Client: The target is L-rhamnose mutarotase from Pseudomonadota: MPRRYYALDLRDDDAAIAEYERLHQPGNVWPEIAATIHASGIEEMEIFRTGNRLVMVVQVPDDYDVPIKRQVDDPMTHAWEALMDRYQQRLPWAETGQKWVPMARIFSLAETLSAGLSGKKT

The starting nanobody, with residues numbered sequentially, is: EVQLVESGGGLVQAGGSLRLSCVASGITVSDHALAWYRQPPGNERDWVATIIDDSLFYADSVKGRFTVSRDNAKNTLYLQMNSLEPEDTATYYCWDMEEIIWGQGTLVTVSS

A model of the two together, with the target as the first chain:
Amino acid sequence: MPRRYYALDLRDDDAAIAEYERLHQPGNVWPEIAATIHASGIEEMEIFRTGNRLVMVVQVPDDYDVPIKRQVDDPMTHAWEALMDRYQQRLPWAETGQKWVPMARIFSLAETLSAGLSGKKT
Amino acid sequence: EVQLVESGGGLVQAGGSLRLSCVASGITVSDHALAWYRQPPGNERDWVATIIDDSLFYADSVKGRFTVSRDNAKNTLYLQMNSLEPEDTATYYCWDMEEIIWGQGTLVTVSS
């Protein structure tokens, strides 16, 4: 699967949300963080917000077999995560030590259509 | 207005020590994520160390030799550099990671 989906919250505080967004704009994201993500083999990473809820979408190569959050264990990434802790809020079902929680796909139209068509004809 | 002013650079023999200072105005150093960077001659700036909410992070190349600290009364960030090597020769910069503001830099030259 070429994409992975993760959820996390921000503190439900307008100032925290605004600052989080500002720090993720081009020119404000630490260049070392962007470079580290790219060097790890991640092809694309996007973060979407609605209210205080975030969804992160990560595109990886087909043969990518490394956990996203552990593939980069360097001091700069840890420093960035420590700064992000000021604005982020763990989901109620997150495991101890977990920030970004993996999301399961619960519906695929293509799979549904494919399964229905194949099962009915032959 | 945010300003960061580095000082304490100079010429030092290999194996020696130096302490750099970064005096801040317009911010409170204990409230901000702050970093040290360095730019070797003819090269790009490299991250050295970061302090956030009393958490300390170091580049592998300086870990165990360099120490970051703050003096809140003087609104000053420090970089204590020990066991200096010629490869540590660079202009050292203080950086406010939240305001995205750099200091002017202080030159450190480590001779063989």
């Amino acid at each position: 699967m070429p994409r992975r989906y993760y959820a996390l919250d921000l503190r439900d505080d307008d100032a925290a949300i605004a600052e989080y967004e500002r720090l993720h704009q081009p020119g404000n994201v630490w260049p070392e963080i962007a470079a580290t993500i790219h060097a790890s083999g991640i092809e694309e990473m996007e973060i979407f917000r609605t209210g205080n809820r975030l969804v992160m979408v990560v595109q990886v190569p087909d043969d990518y077999d490394v956990p996203i959050k552990r593939q980069v264990d360097d001091p700069m990434t840890h420093a960035w995560e420590a700064l992000m802790d000021r604005y982020q809020q763990r989901l109620p079902w997150a495991e101890t030590g977990q920030k970004w929680v993996p999301m399961a796909r619960i519906f695929s139209l293509a799979e549904t259509l494919s399964a229905g068509l194949s099962g009915k004809k032959t | 207005e945010v300003q960061l002013v580095e000082s304490g650079g100079g010429l030092v023999q290999a194996g020696g020590s130096l302490r750099l200072s970064c005096v801040a105005s317009g911010i409170t150093v204990s409230d901000h994520a702050l970093a040290w960077y360095r730019q070797p001659p003819g090269n790009e700036r490299d991250w050295v160390a970061t302090i956030i909410d009393d958490s300390l992070f170091y580049a592998d190349s300086v870990k165990g030799r360099f120490t970051v600290s703050r003096d809140n009364a003087k609104n000053t960030l420090y970089l204590q550099m020990n066991s200096l090597e010629p490869e540590d020769t660079a202009t050292y910069y203080c950086w406010d990671m939240e305001e995205i503001i750099w200091g002017q830099g202080t030159l450190v030259t480590v001779s063989s």

Consultant: Every structure and binding effect here is computed, not measured.

Client: Is it true that the binder edit His32→Arg, in CDR1, would leave binding unaffected?

Consultant: No, predicted binding drops. Neither this candidate nor the starting design, our baseline, settles into a reliable pose, so there are no contacts to explain why.

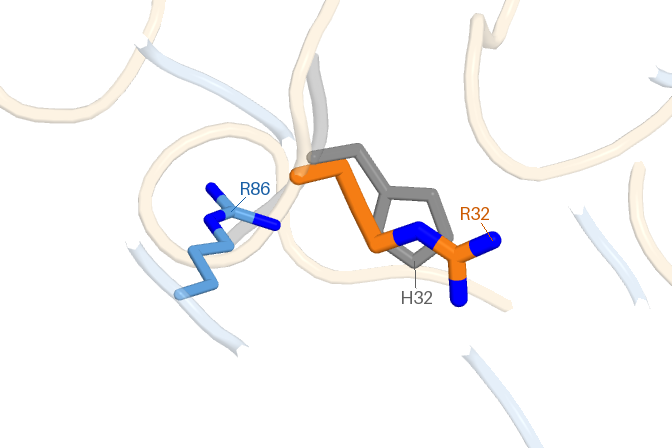
His32→Arg near target Arg86, with the old side chain gray, the new one orange and target residues blue, as in all close-ups. In every panel, a dashed line is a polar contact in that particular model; the text follows the consensus of the predictions, so the two can differ.

Client: Is the interaction likely to be reinforced by His32→Thr and Ala33→Leu in CDR1, with Asp53→Gly in CDR2?

Consultant: No, it is likely undermined. The pose remains uncertain, and the loss cannot be assigned to any one edit.

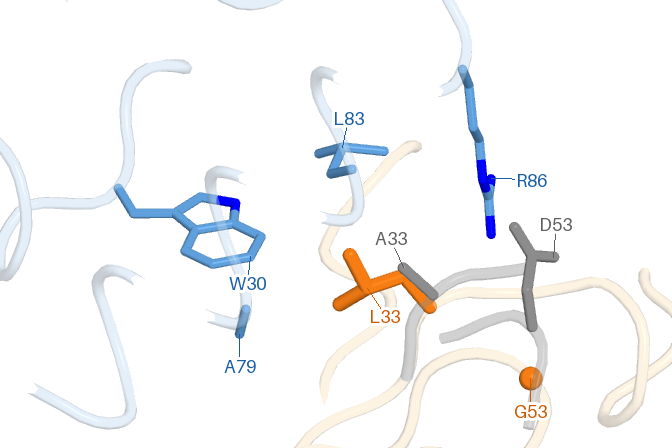
Ala33→Leu and Asp53→Gly, with target Trp30, Ala79, Leu83 and Arg86.

Client: Is the Asp53→Ala candidate a poorer binder than the baseline?

Consultant: Yes, it is predicted to be poorer. Alanine removes a negative charge from CDR2, but without a dependable pose I cannot name a lost partner.

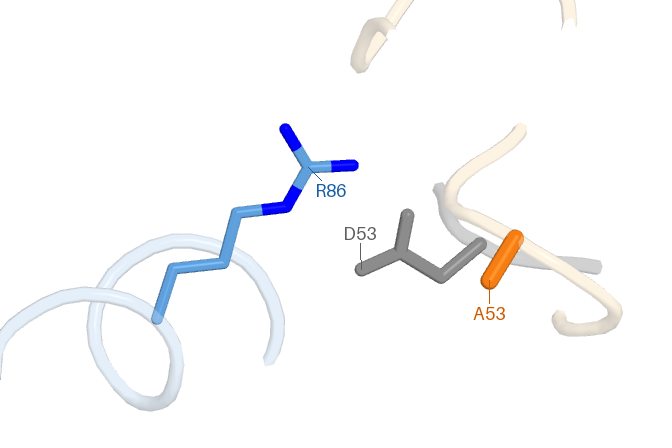
Asp53→Ala, with target Arg86.

Client: Would Asp53→Ser leave binding unaffected?

Consultant: No, computed binding drops, again with no settled pose. Serine is polar but uncharged, which hints that the aspartate's charge matters.

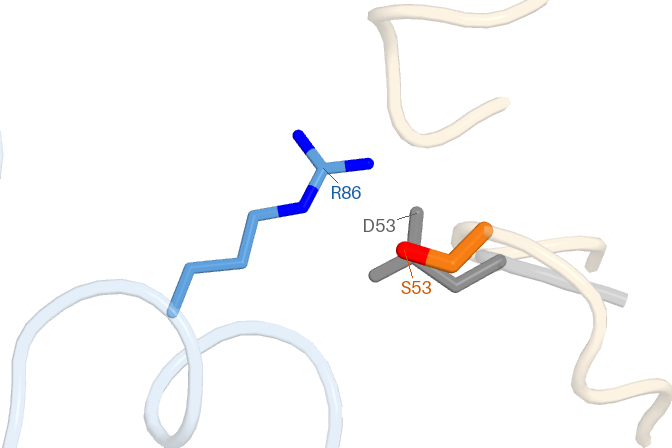
Asp53→Ser, with target Arg86.

Client: Is Glu98→Arg, in CDR3, likely to reinforce the interaction?

Consultant: No, it likely undermines it. The edit reverses a charge, but the binder's placement is too uncertain to show what that disturbs.

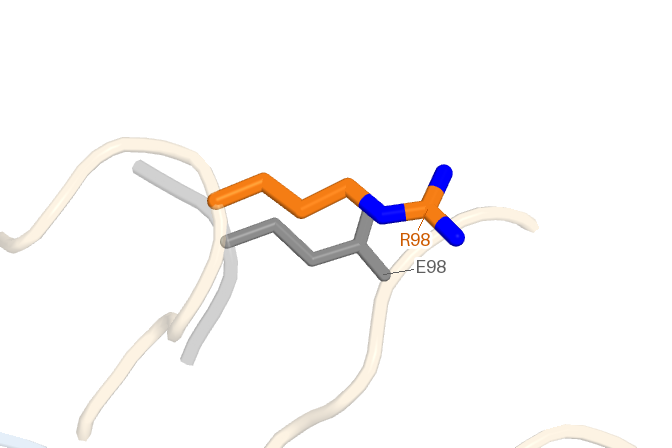
Glu98→Arg, with the baseline laid onto the candidate's pose and no target residue close enough to draw.

Client: Does Phe57→Asp, in CDR2, make a poorer binder?

Consultant: Yes, according to the prediction. A small acid replaces an aromatic ring, though neither version offers trustworthy contacts to compare.

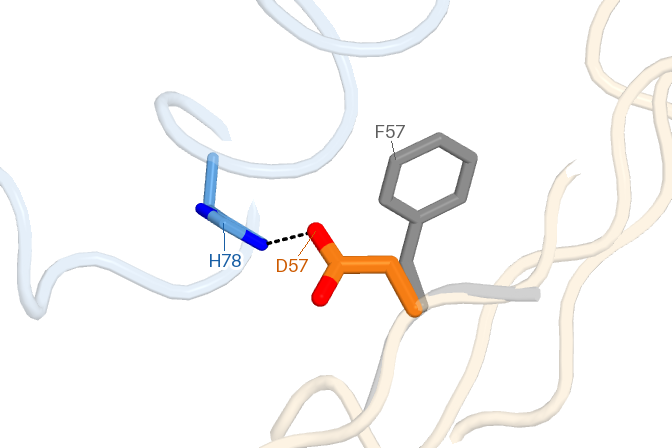
Phe57→Asp near target His78, with the baseline laid onto the candidate's pose.

Client: Is it true that Asp31→Val, in CDR1, would leave binding unaffected?

Consultant: Yes, predicted binding is essentially unchanged, and the pose is still unresolved. The starting design remains the baseline.

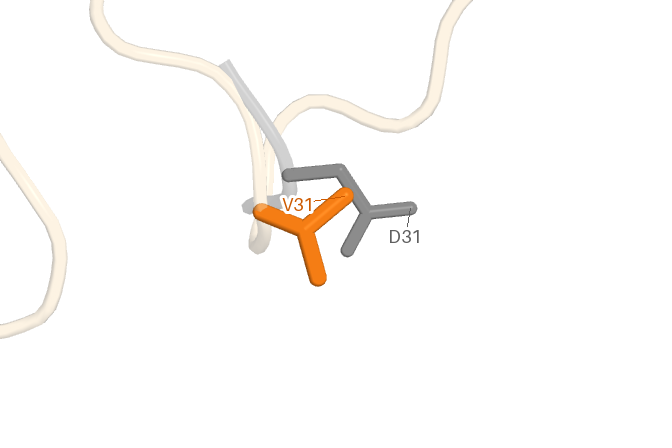
Asp31→Val, with no target residue close enough to draw.

Client: Is the interaction likely to be reinforced by Ile52→Val in CDR2 together with Glu99→Arg in CDR3?

Consultant: Yes, it is predicted to be greatly reinforced, and this becomes the baseline. A credible pose now appears. The binder's Val52 rests against Ala82 and Leu83 on a target helix, while its Arg99 forms a salt bridge with target Glu19, despite lying near the positive target Arg22.

Valine may fit that nonpolar surface better than the larger isoleucine, and the old glutamate might have repelled Glu19. The edits arrive together, so neither earns the credit alone.

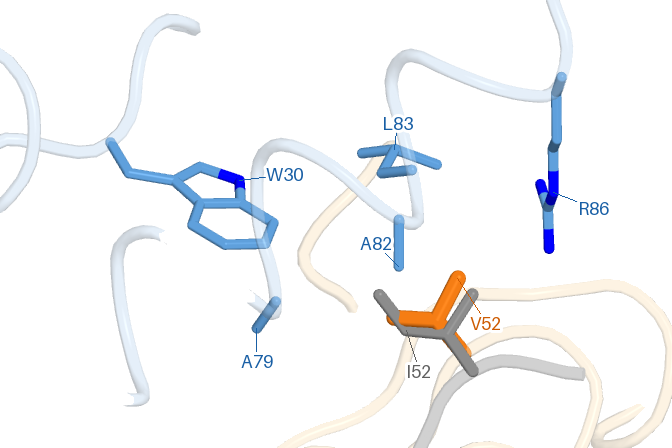
Ile52→Val, with target Trp30, Ala79, Ala82, Leu83 and Arg86.

Client: Is a candidate with Phe57→Tyr and, in CDR3, Ile100→Glu a poorer binder than this baseline?

Consultant: Yes, far poorer in the prediction, and the defined pose is lost. In the baseline, Phe57 lies against target His78, Ala79 and Ala82, and Ile100 against target Asn28. The added hydroxyl, the added charge or both could be responsible.

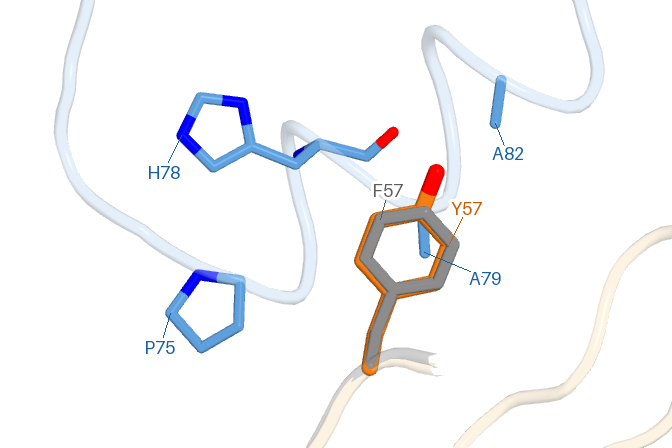
Phe57→Tyr near target Pro75, His78, Ala79 and Ala82, with the candidate laid onto the baseline's pose.

Client: Would Asp53→Asn, Phe57→Ile and Ile100→Ser together leave binding unaffected?

Consultant: No, predicted binding falls steeply, and no reliable pose survives. The baseline's Asp53 makes a salt bridge with target Arg86, which neutral asparagine cannot do. That fits the earlier losses at 53, but the ring at 57 and the nonpolar chain at 100 also go, so the cause stays open.

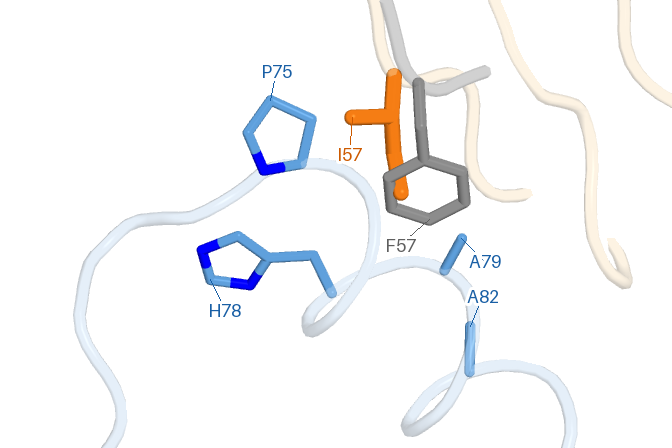
Phe57→Ile, with target Pro75, His78, Ala79 and Ala82.

Client: Is Thr50→Val, in CDR2, likely to reinforce the interaction?

Consultant: Yes, it likely does, and the edit joins the baseline. Thr50 touches target Ala79, whereas Val50 reaches Met76 as well, and the binder's Val52 gains contact with Ala79. Valine has nearly threonine's shape, with a methyl in place of the hydroxyl, which probably suits this hydrophobic patch better.

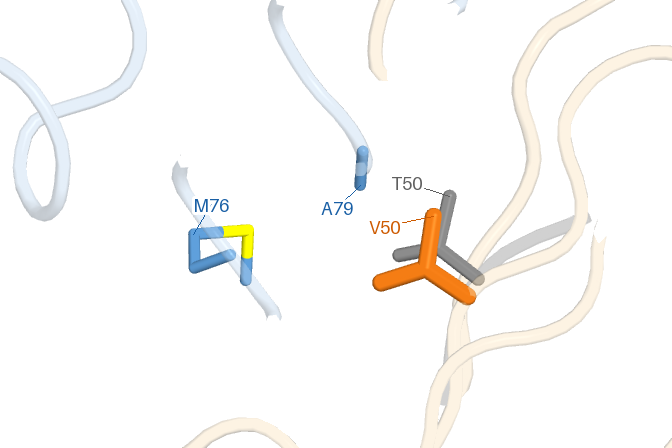
Thr50→Val, with target Met76 and Ala79.

Client: Does His32→Arg with Ile100→Asn make a poorer binder?

Consultant: No, the prediction is an equivalent binder, so neither edit is kept. Binder position 32 only grazes target Arg86 with either side chain. Position 100 trades packing against target Asn28 for a faint touch on Gly27. Elsewhere, the binder's Trp95 meets target Trp30 and its Arg99 leans on target Arg22, without net benefit.

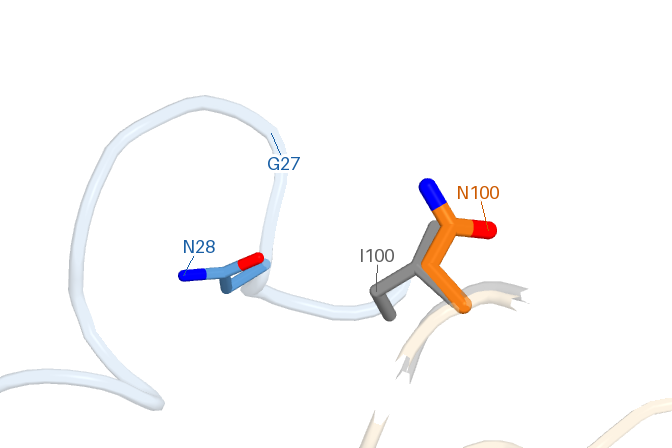
Ile100→Asn, with target Gly27 and Asn28.

Client: Is it true that Ile100→Asn alone would leave binding unaffected?

Consultant: Yes, computed binding is about the same, and the baseline stands. A hydrogen bond to the backbone of target Gly27 replaces the packing on Asn28, plausibly an even trade on this polar loop. The binder's Phe57 also loses touch with target Ala82, and its Asp46 comes near the like-charged target Glu32.

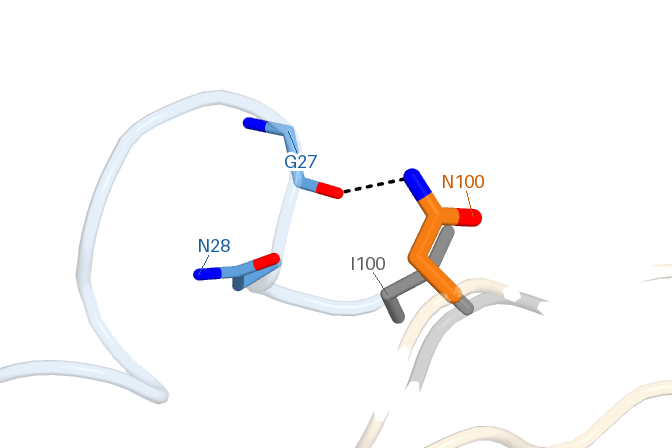
Ile100→Asn on its own, with target Gly27 and Asn28.

Client: Is the interaction likely to be reinforced by Phe57→Leu?

Consultant: No, it is likely undermined. Leucine keeps target Ala79 and picks up Pro75, but gives up His78 and Ala82. The binder's Ala33 and Val50 also lose their packing on target Leu83 and Ala79, respectively. Its Asp46 nears target Glu32, and its Trp95 gains contact with target Trp30. I infer that a flat ring covers this helix better than a branched chain.

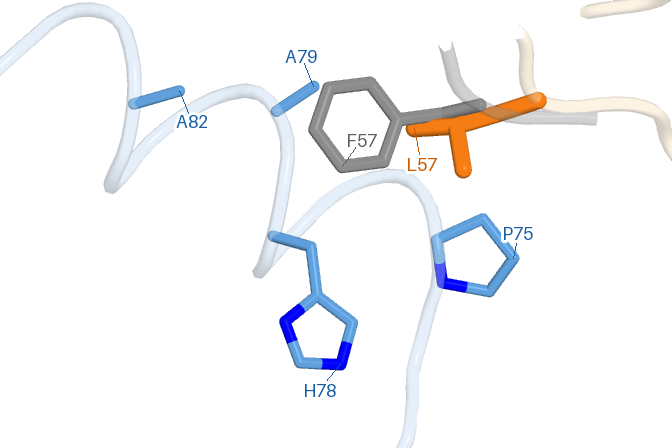
Phe57→Leu, with target Pro75, His78, Ala79 and Ala82.

Client: Is a candidate with Leu56→Thr in CDR2, plus Trp95→Phe and Ile100→Asn in CDR3, a poorer binder?

Consultant: No, it is predicted to be a better one, and all three edits enter the baseline. Where Ile100 packs against target Asn28, Asn100 hydrogen-bonds to it and to the Gly27 backbone. Binder positions 56 and 95 have no lasting target contact before or after. Since Ile100→Asn alone is neutral, one or both may help indirectly, but the contacts do not show how.

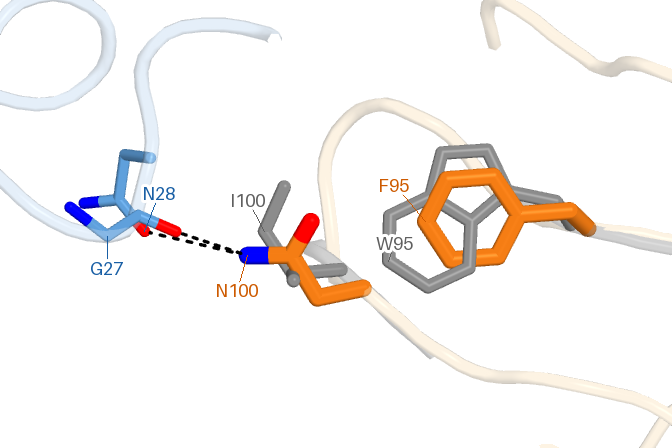
Ile100→Asn and Trp95→Phe, with target Gly27 and Asn28.

Client: Would Phe57→Tyr by itself leave binding unaffected?

Consultant: Yes, it is essentially unaffected in the prediction, so Phe57 stays. Tyrosine preserves the ring's contacts with target Pro75, His78 and Ala79, losing only Ala82. This tolerance points to Ile100→Glu as the likelier cause of the earlier steep drop, although the baseline has since changed.

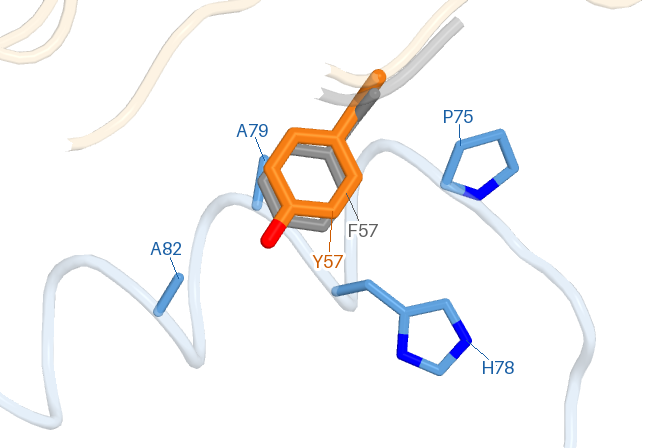
Phe57→Tyr, with target Pro75, His78, Ala79 and Ala82.

Client: Is Glu98→Asp likely to reinforce the interaction?

Consultant: No, it likely weakens it, and Glu98 stays. Both acids form a salt bridge with target Arg86 and hydrogen-bond through their backbone to target Arg22. The shorter aspartate avoids the like charge of target Glu19 but no longer packs against Leu83. With arginine also faring worse here, the position seems to need both negative charge and reach.

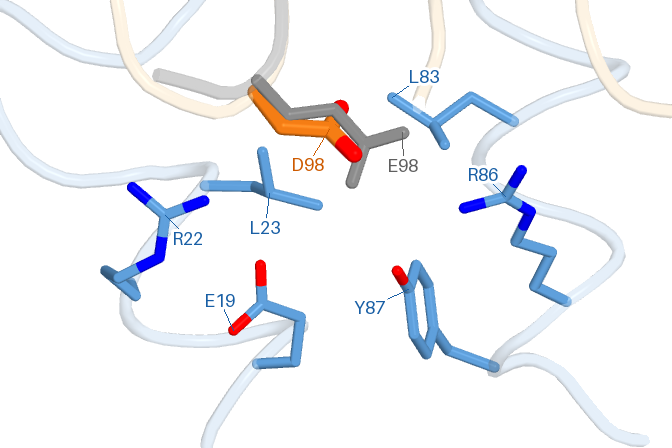
Glu98→Asp, with target Glu19, Arg22, Leu23, Leu83, Arg86 and Tyr87.

Client: Which design is best overall?

Consultant: The one carrying Thr50→Val, Ile52→Val, Leu56→Thr, Trp95→Phe, Glu99→Arg and Ile100→Asn. It has a confidently modelled interface and is predicted to bind far better than the start.

Its sequence is: EVQLVESGGGLVQAGGSLRLSCVASGITVSDHALAWYRQPPGNERDWVAVIVDDSTFYADSVKGRFTVSRDNAKNTLYLQMNSLEPEDTATYYCFDMERNIWGQGTLVTVSS

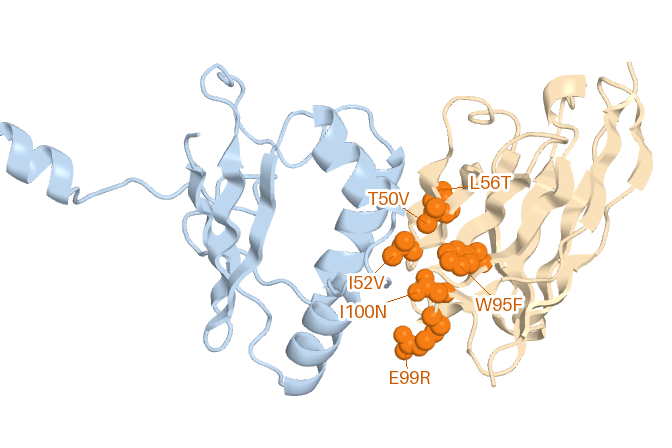
The final complex, with the target pale blue, the binder pale orange and side chains that differ from the start as orange spheres.

Client: What does this target want from a binder?

Consultant: The predictions favor nonpolar cover for the target's helical face from Pro75 to Leu83. On the binder, that means compact valines at 50 and 52 and an aromatic ring, phenylalanine or tyrosine, at 57. The binder's Ala33, Trp47 and Met97 complete that cover, with Met97 also contacting target Trp30.

Around this patch, they favor matched charges: binder Asp53 and Glu98 for target Arg86, and binder Arg99 for target Glu19. Binder Asn100 suits the target's Gly27 and Asn28 loop, though isoleucine does as well in a direct comparison. The binder also hydrogen-bonds to target Glu32 through framework Tyr37, and to target Arg86 through the Asp31 backbone. Alternatives at 37, 47 and 97 are untested.

The predictions argue against removing the charge at 53, shortening or reversing the acid at 98, giving up the ring at 57 and, less certainly, placing an acid at 100.